The target is a DUF2019 domain-containing protein from Bacteroidota.

Target sequence: MTDPIQEYIRLACEHGECILNGDSKKGNKIHKALMKSINQIRKGTSETREAFYQLLNHNNDSVKIWTSTALLATLEREAVLALETIAQNNKDIFSLTASGTLDCWNKGILTHILDWRQSETAD

Starting minibinder: MSEEEREEIEEIVETFLEAMSRYAEKNGLDPEEVLSEDNPDFKQGMQFFVAVISAMKGIDYKKLKKAIRKEARKLR

Predicted starting complex, target first:
Amino acid sequence: MTDPIQEYIRLACEHGECILNGDSKKGNKIHKALMKSINQIRKGTSETREAFYQLLNHNNDSVKIWTSTALLATLEREAVLALETIAQNNKDIFSLTASGTLDCWNKGILTHILDWRQSETAD
Amino acid sequence: MSEEEREEIEEIVETFLEAMSRYAEKNGLDPEEVLSEDNPDFKQGMQFFVAVISAMKGIDYKKLKKAIRKEARKLR
């Protein structure tokens, strides 16, 4: 059985590479797997969720974007800082995604992002 | 589709296109040219942004892409 945190990291890194390569078909498959992976981690043990929170400091920008966006309602200050850092320091498509996502959050239009601390008994 | 979902999609699309404009300025690119459907930055940026937002909002990935392309055509 693969460690769910390592599988998530692999998927998020591959998704970022698919974006940079323009491989939309592979990217779409990985996107679906990422959604499944994030939900599995959210419904996992507290230890697994804590390991996921630490990925806000991961060195891969795609991992940081996926992780920070998922945690905007759970660890807002840390997630916003991670997105701001990418938006400010990068000049690539990752900075665009981080900036746009952060703007959506600040405008209050990301209303369905789950607070993981309140959904421990989820689905 | 609820009216609330439609309004959310419109705000998301507007936000993405504003972010594209800032990206273009930051990189010395023509703001109108980067909104072309064939522009690689537009395609890659839309793909990543839509993937992340769709995953977090539960909004249909194809709906967001279609809405972004439609609004971008109006601005060109």
């Amino acid at each position: 059985m693969t460690d769910p945190i390592q599988e998530y990291i692999r998927l998020a890194c591959e998704h970022g590479e698919c974006i940079l390569n323009g491989d939309s078909k592979k990217g779409n498959k990985i996107h679906k797997a990422l959604m499944k992976s994030i939900n599995q981690i959210r419904k996992g043990t507290s230890e697994t969720r804590e390991a996921f929170y630490q990925l806000l400091n991961h060195n891969n920008d795609s991992v940081k974007i996926w992780t920070s966006t998922a945690l905007l309602a759970t660890l807002e200050r840390e997630a916003v800082l991670a997105l701001e850092t990418i938006a400010q320091n990068n000049k690539d498509i990752f900075s665009l995604t981080a900036s746009g996502t952060l703007d959506c959050w600040n405008k209050g239009i990301l209303t369905h992002i789950l607070d993981w601390r309140q959904s421990e008994t989820a689905d | 589709m609820s009216e609330e979902e439609r309004e959310e999609i419109e705000e998301i699309v507007e936000t993405f296109l504003e972010a594209m404009s800032r990206y273009a300025e930051k990189n010395g690119l023509d703001p109108e040219e980067v909104l072309s459907e064939d522009n690689p930055d537009f395609k890659q940026g839309m793909q990543f942004f839509v993937a992340v937002i769709s995953a977090m909002k539960g909004i249909d990935y194809k709906k967001l892409k279609k809405a972004i392309r439609k609004e971008a055509r109006k601005l060109r």

All structures and binding effects described here are computed predictions, and none has been measured.

## Trial 1: Positions 45 and 49

With G45I+F49N, predicted binding is sharply reduced. In the binder's second helix, I45 adds bulk against target I93 and L96. N49 gives up the phenylalanine's contact with target G100 and C104 for a hydrogen bond to target T97. Losing that hydrophobic cover may be costly, though the two edits cannot be separated. The starting design remains the incumbent.

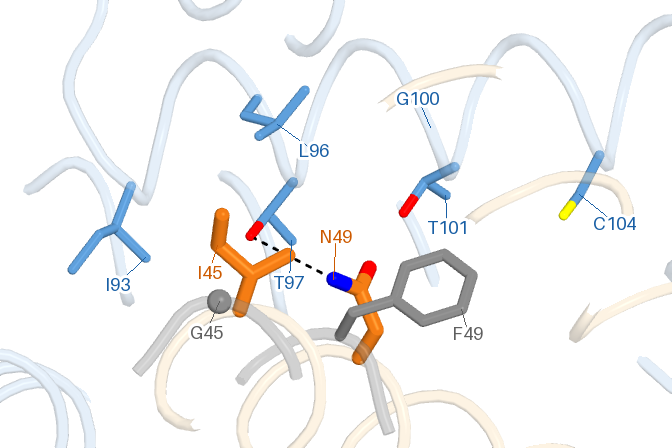
G45I+F49N near target I93, L96, T97, G100 and C104, with old side chains gray, new ones orange and target residues blue. The close-ups each come from a single predicted structure, whose polar contacts are dashed; the text goes by what most predictions agree on, which may be fewer bonds.

## Trial 2: Positions 12, 23 and 56

I12L+Y23F+M56A reduces predicted binding. In the first helix, L12 keeps target I109 and adds C104, while F23 shifts from target I93 toward K91. In the second, M56 lay against target W66, T69, A70 and I113, and alanine reaches only I113. Any of these could contribute, and none is kept.

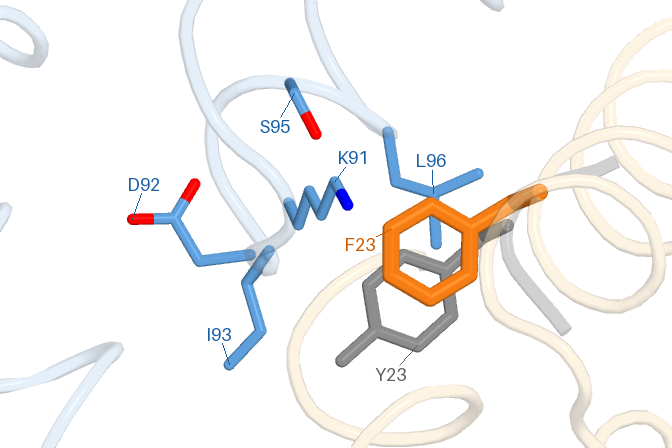
Y23F beside target K91, D92, I93 and L96.

## Trial 3: Positions 19, 22 and 48

A19V+R22M+F48W brings a large reduction in predicted binding. V19 leans on target L96, but M22 loses the arginine's salt bridge to target D103 and hydrogen bond to S99. W48 occupies much the same pocket as F48, among target H15, I19, I65 and F94, trading W66 for I93. Crowding or the lost polar bonds could be responsible. The incumbent stays.

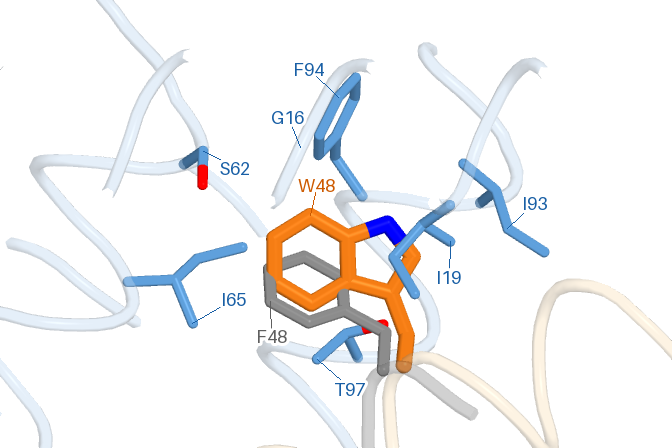
F48W among target I19, I65, I93, F94 and T97.

## Trial 4: Positions 47, 48 and 51

Predicted binding is improved by Q47D+F48S+A51S, all in the second helix. D47 hydrogen-bonds to target S24, where glutamine bonded to N28. S48 abandons most of the phenylalanine's contacts but bonds to target T97, and S51 adds a bond to target H15. Binder K43 also gains bonds to target S24 and the G22 backbone.

Small polar side chains seem to suit this partly polar pocket, although no single edit can take the credit. This design becomes the incumbent.

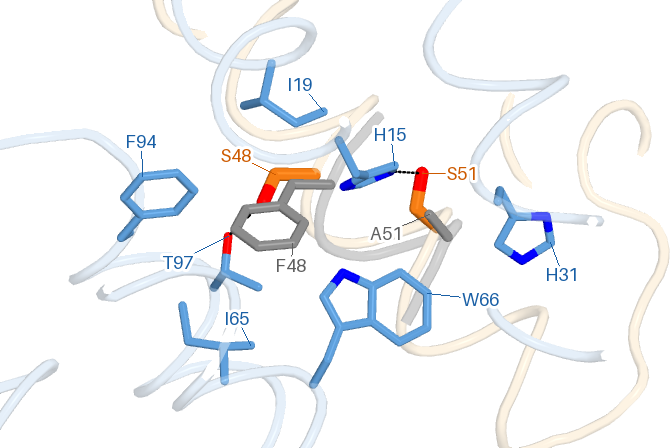
F48S+A51S near target H15, I19, H31, W66 and T97.

## Trial 5: Positions 22, 23 and 61

R22H+Y23V+Y61H leaves predicted binding greatly reduced. H22 loses the links to target S99 and D103. V23 only grazes target L96, whereas tyrosine covered D92, I93 and L96. In the third helix, H61 loses the hydrogen bond to target N28. Each shorter side chain gives up contact, so the cost may be shared, and all are discarded.

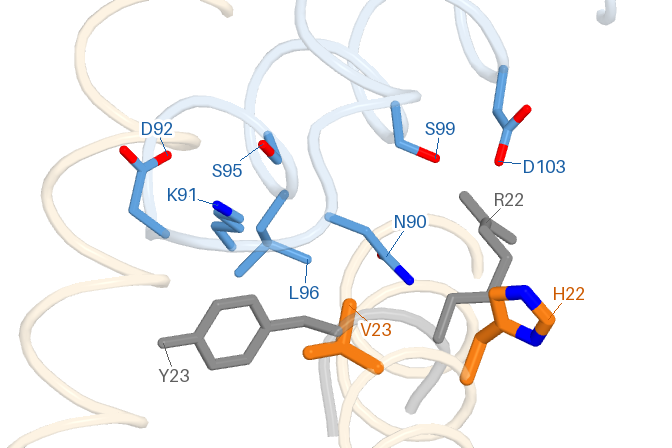
R22H+Y23V beside target D92, L96, S99 and D103.

## Trial 6: Positions 26 and 51

For K26R+S51L, predicted binding is reduced. R26 reproduces the lysine's hydrogen bonds to the backbone of target A87, Q88 and N90. L51 still touches target H15 and H31, but cannot hydrogen-bond through its side chain and loses W66. That makes the bulkier residue at 51 the likelier culprit. The incumbent holds.

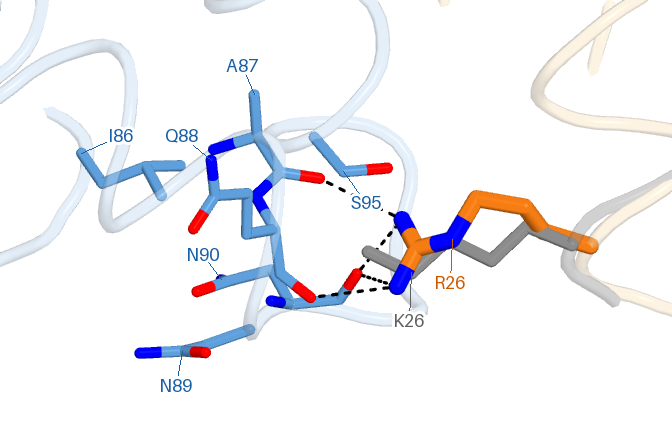
K26R near target A87, Q88, N90 and S95.

## Trial 7: Positions 12, 41 and 51

I12L+D41L+S51Q also reduces predicted binding. L12 stays against target I109, and L41 makes firmer contact with target I93. Q51 hydrogen-bonds to target H15 and N28 but, like leucine, loses W66, which hints that size matters more than bonding at 51. I12L has now appeared in two setbacks, however, and remains a suspect. Nothing carries forward.

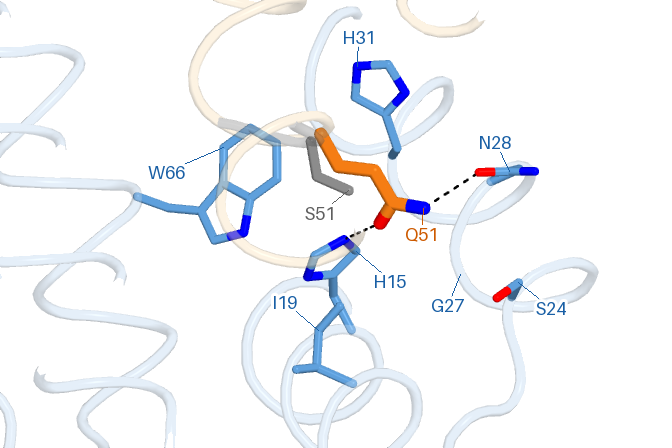
S51Q among target H15, N28, H31 and W66.

## Trial 8: Positions 45, 58 and 61

With G45R+G58H+Y61Q, predicted binding is essentially unchanged. R45 lies along target I93 and L96 and bonds to the I93 backbone. H58, in a binder loop, finds no lasting partner, and Q61 moves the hydrogen bond from target N28 to H31. The incumbent stays, but room for arginine at 45 turns suspicion in trial 1 toward F49N.

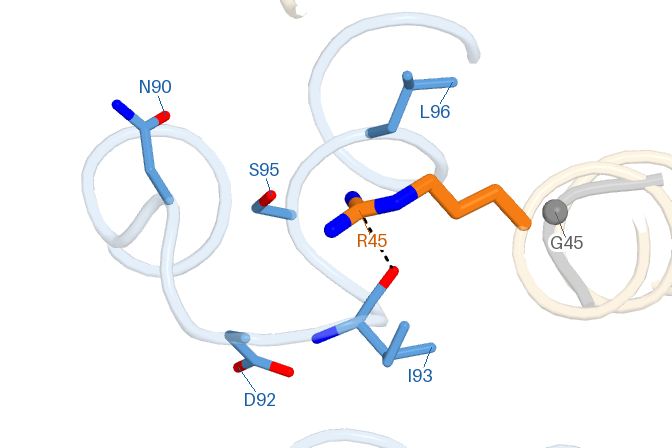
G45R beside target I93 and L96.

## Trial 9: Positions 19, 55 and 61

A19S+A55E+Y61I leaves predicted binding about where it was. S19 touches target L96. E55 keeps the alanine's contacts with target M35 and W66 and adds a hydrogen bond to H31, while I61 swaps the bond to target N28 for contact with H31. These gains and losses may offset each other, and the edits are set aside.

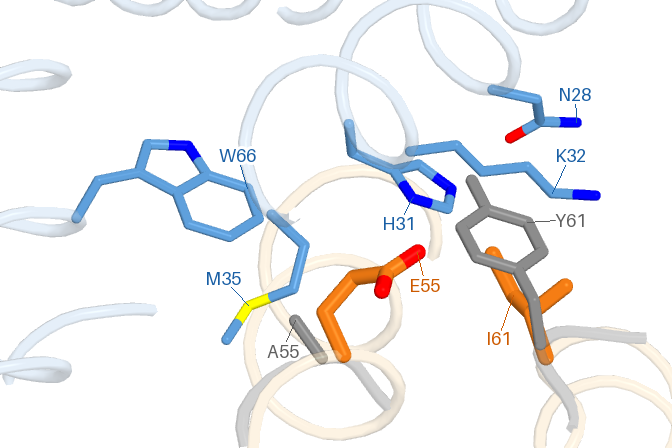
A55E+Y61I around target N28, H31, M35 and W66.

## Trial 10: Positions 56 and 61

M56A+Y61K improves predicted binding. A56 again retains only target I113, while K61 preserves the hydrogen bond to target N28 and also rests against H31. Binder I53 now meets target T101, and binder K26 bonds to target S95.

Removing the methionine may let the helix settle differently, or the flexible lysine may suit this polar site. M56A was also in the unfavorable trial 2, so its effect alone is unresolved. Both edits join the incumbent.

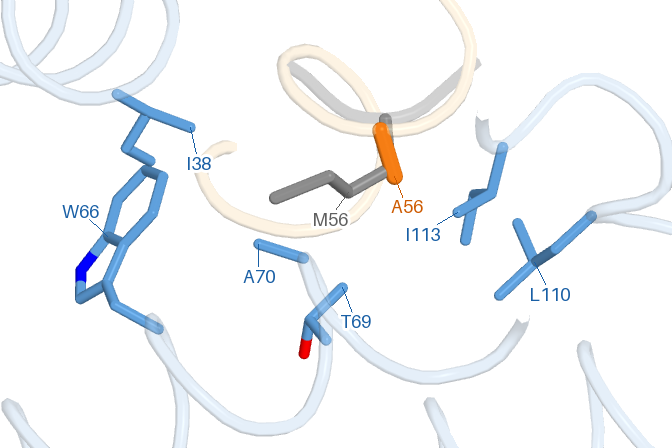
M56A near target W66, T69, A70 and I113.

## Trial 11: Positions 23 and 57

Predicted binding is about the same with Y23F+K57A. F23 covers target D92, I93 and L96 as tyrosine did, suggesting that the hydroxyl is dispensable. A57 loses the lysine's hydrogen bond to the backbone of target I109, while neighboring binder A56 picks up target L110. The incumbent is retained.

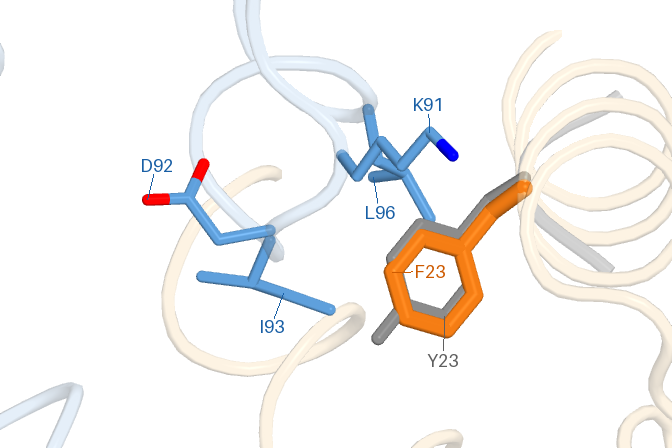
Y23F against target D92, I93 and L96.

## Trial 12: Positions 23, 57 and 65

Y23F+K57A+K65L makes no real difference to predicted binding. F23 again keeps its partners, and the backbones of binder A56 and A57 now bond to target H112. The only new edit, K65L in the third helix, removes a faint contact with target N28, so this position appears to contribute little. The incumbent stands.

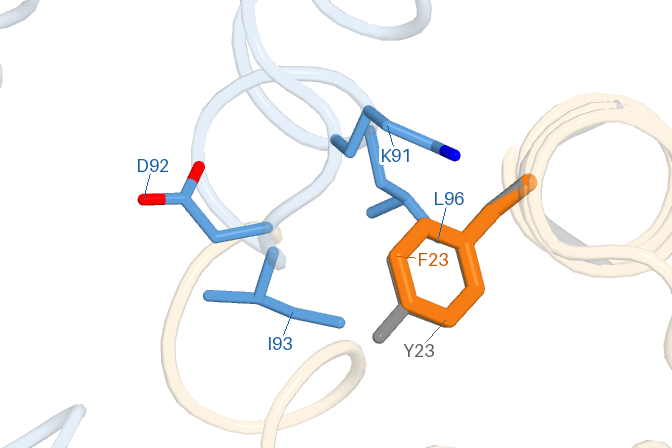
Y23F alongside target K91, D92, I93 and L96.

## Trial 13: Positions 18, 49 and 61

With E18R+F49D+K61D, predicted binding is heavily reduced. R18 loses the salt bridge to target K107, and D61 lets go of target N28 and H31. D49 withdraws from target G100 and C104 and places a charge beside a largely nonpolar surface, where shedding water is expensive. That echoes F49N, though the other edits may share the blame. All are dropped.

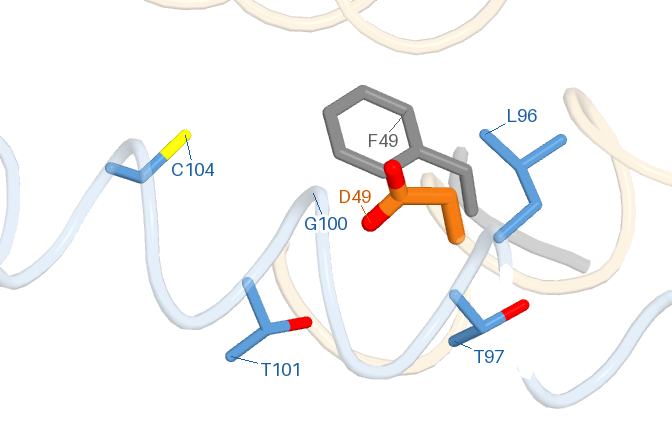
F49D facing target L96, T97, G100 and C104.

## Trial 14: Positions 20 and 57

M20L+K57A leaves predicted binding effectively unchanged. L20 takes over the methionine's hydrophobic contact with target L96. A57 again loses the bond to target I109, perhaps offset by binder A56 meeting target L110 and the H112 backbone. The bond from binder S51 to target H15 also disappears without evident cost. The incumbent continues.

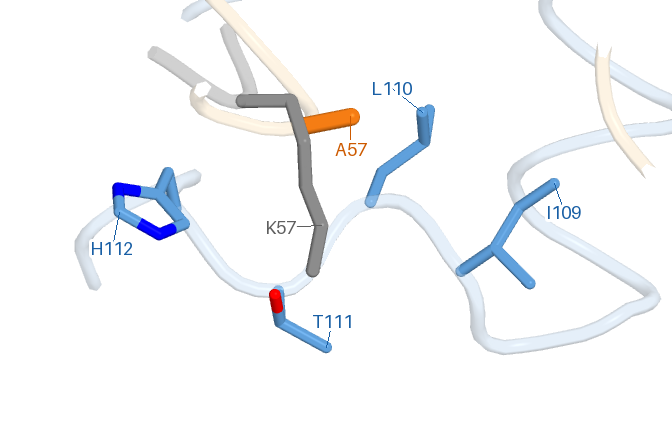
K57A beside target I109, L110, T111 and H112.

## Trial 15: Positions 18, 22 and 49

Under E18F+R22L+F49L, predicted binding holds level. F18 and L22 give up the salt bridges to target K107 and D103, although binder T15 gains a hydrogen bond to D103. L49 rests against target T97 and G100.

The salt bridges therefore look dispensable, and their loss alone is a weak explanation for trials 3, 5 and 13. Leucine's showing, beside those of asparagine and aspartate, suggests that 49 needs a hydrophobic side chain. The incumbent is unaltered.

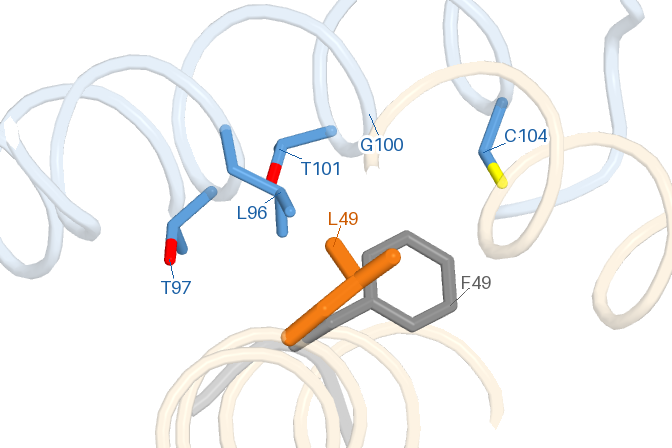
F49L near target T97, G100 and C104.

## Trial 16: Positions 54 and 55

S54E+A55V produces no clear change in predicted binding. E54 hydrogen-bonds to target H31, which serine scarcely reached, and V55 meets target M35 and W66 just as alanine did. Meanwhile, binder S51 loses its bond to target H15, so the interface may simply be trading contacts. Neither edit is adopted.

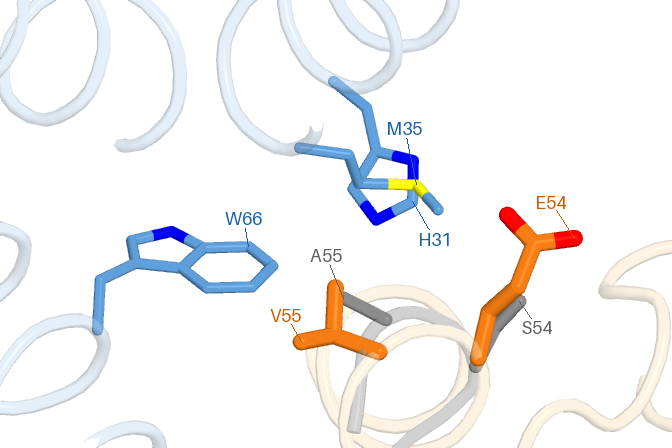
S54E+A55V beside target H31, M35 and W66.

## Trial 17: Positions 47 and 55

Predicted binding is broadly unchanged by D47S+A55K. S47 loses the hydrogen bond to target S24, and binder K43 loses its bonds to target G22 and S24. K55 keeps target M35 but not W66. New bonds from binder A56 and K57 to target H112 and T111 may compensate. The incumbent stays.

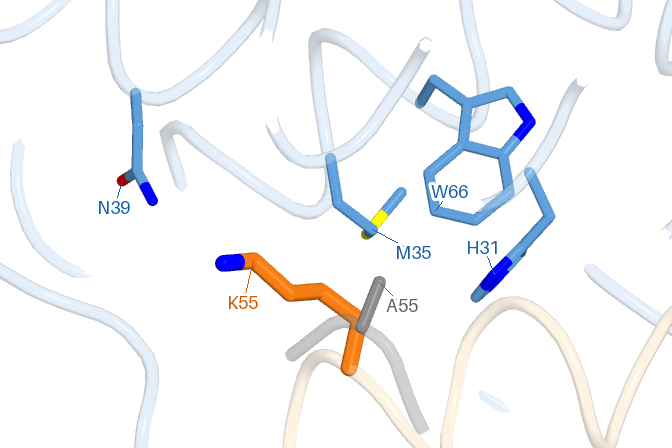
A55K near target H31, M35, N39 and W66.

## What the target wants

The best design is the incumbent from trial 10, carrying Q47D+F48S+A51S+M56A+Y61K. Its predicted binding is greatly improved over the start, and its interface is modelled with confidence.

Final sequence: MSEEEREEIEEIVETFLEAMSRYAEKNGLDPEEVLSEDNPDFKQGMDSFVSVISAAKGIDKKKLKKAIRKEARKLR

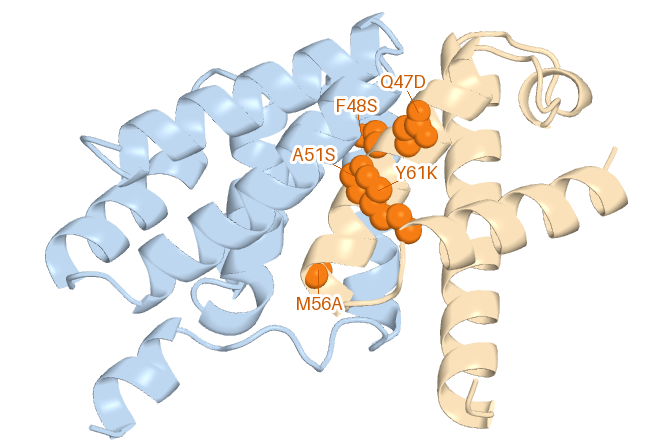
The whole final complex, with the target pale blue, the binder pale orange and side chains that differ from the start as orange spheres.

Because edits came in groups, the lessons for single positions are inferences. On the binder's first helix, the predictions favor an aromatic ring at 23 over target D92, I93 and L96, and methionine or leucine at 20 against L96. They also support keeping I12 against target I109 and a long basic residue at 26 to reach the target backbone around A87 to N90.

On the second helix, they favor a hydrophobic residue at 49 over target G100, flanked by small polar ones: serine at 48 toward target T97, and serine at 51 between target H15, H31 and W66. Alanine at 56, together with lysine at 61 beside target N28 and H31, completes the preferred set.

Positions 55, 57 and 65 look tolerant, and the salt bridges from 18 and 22 appear optional. The predictions argue against asparagine or aspartate at 49, tryptophan at 48, larger residues at 51, valine at 23, and histidine or aspartate at 61.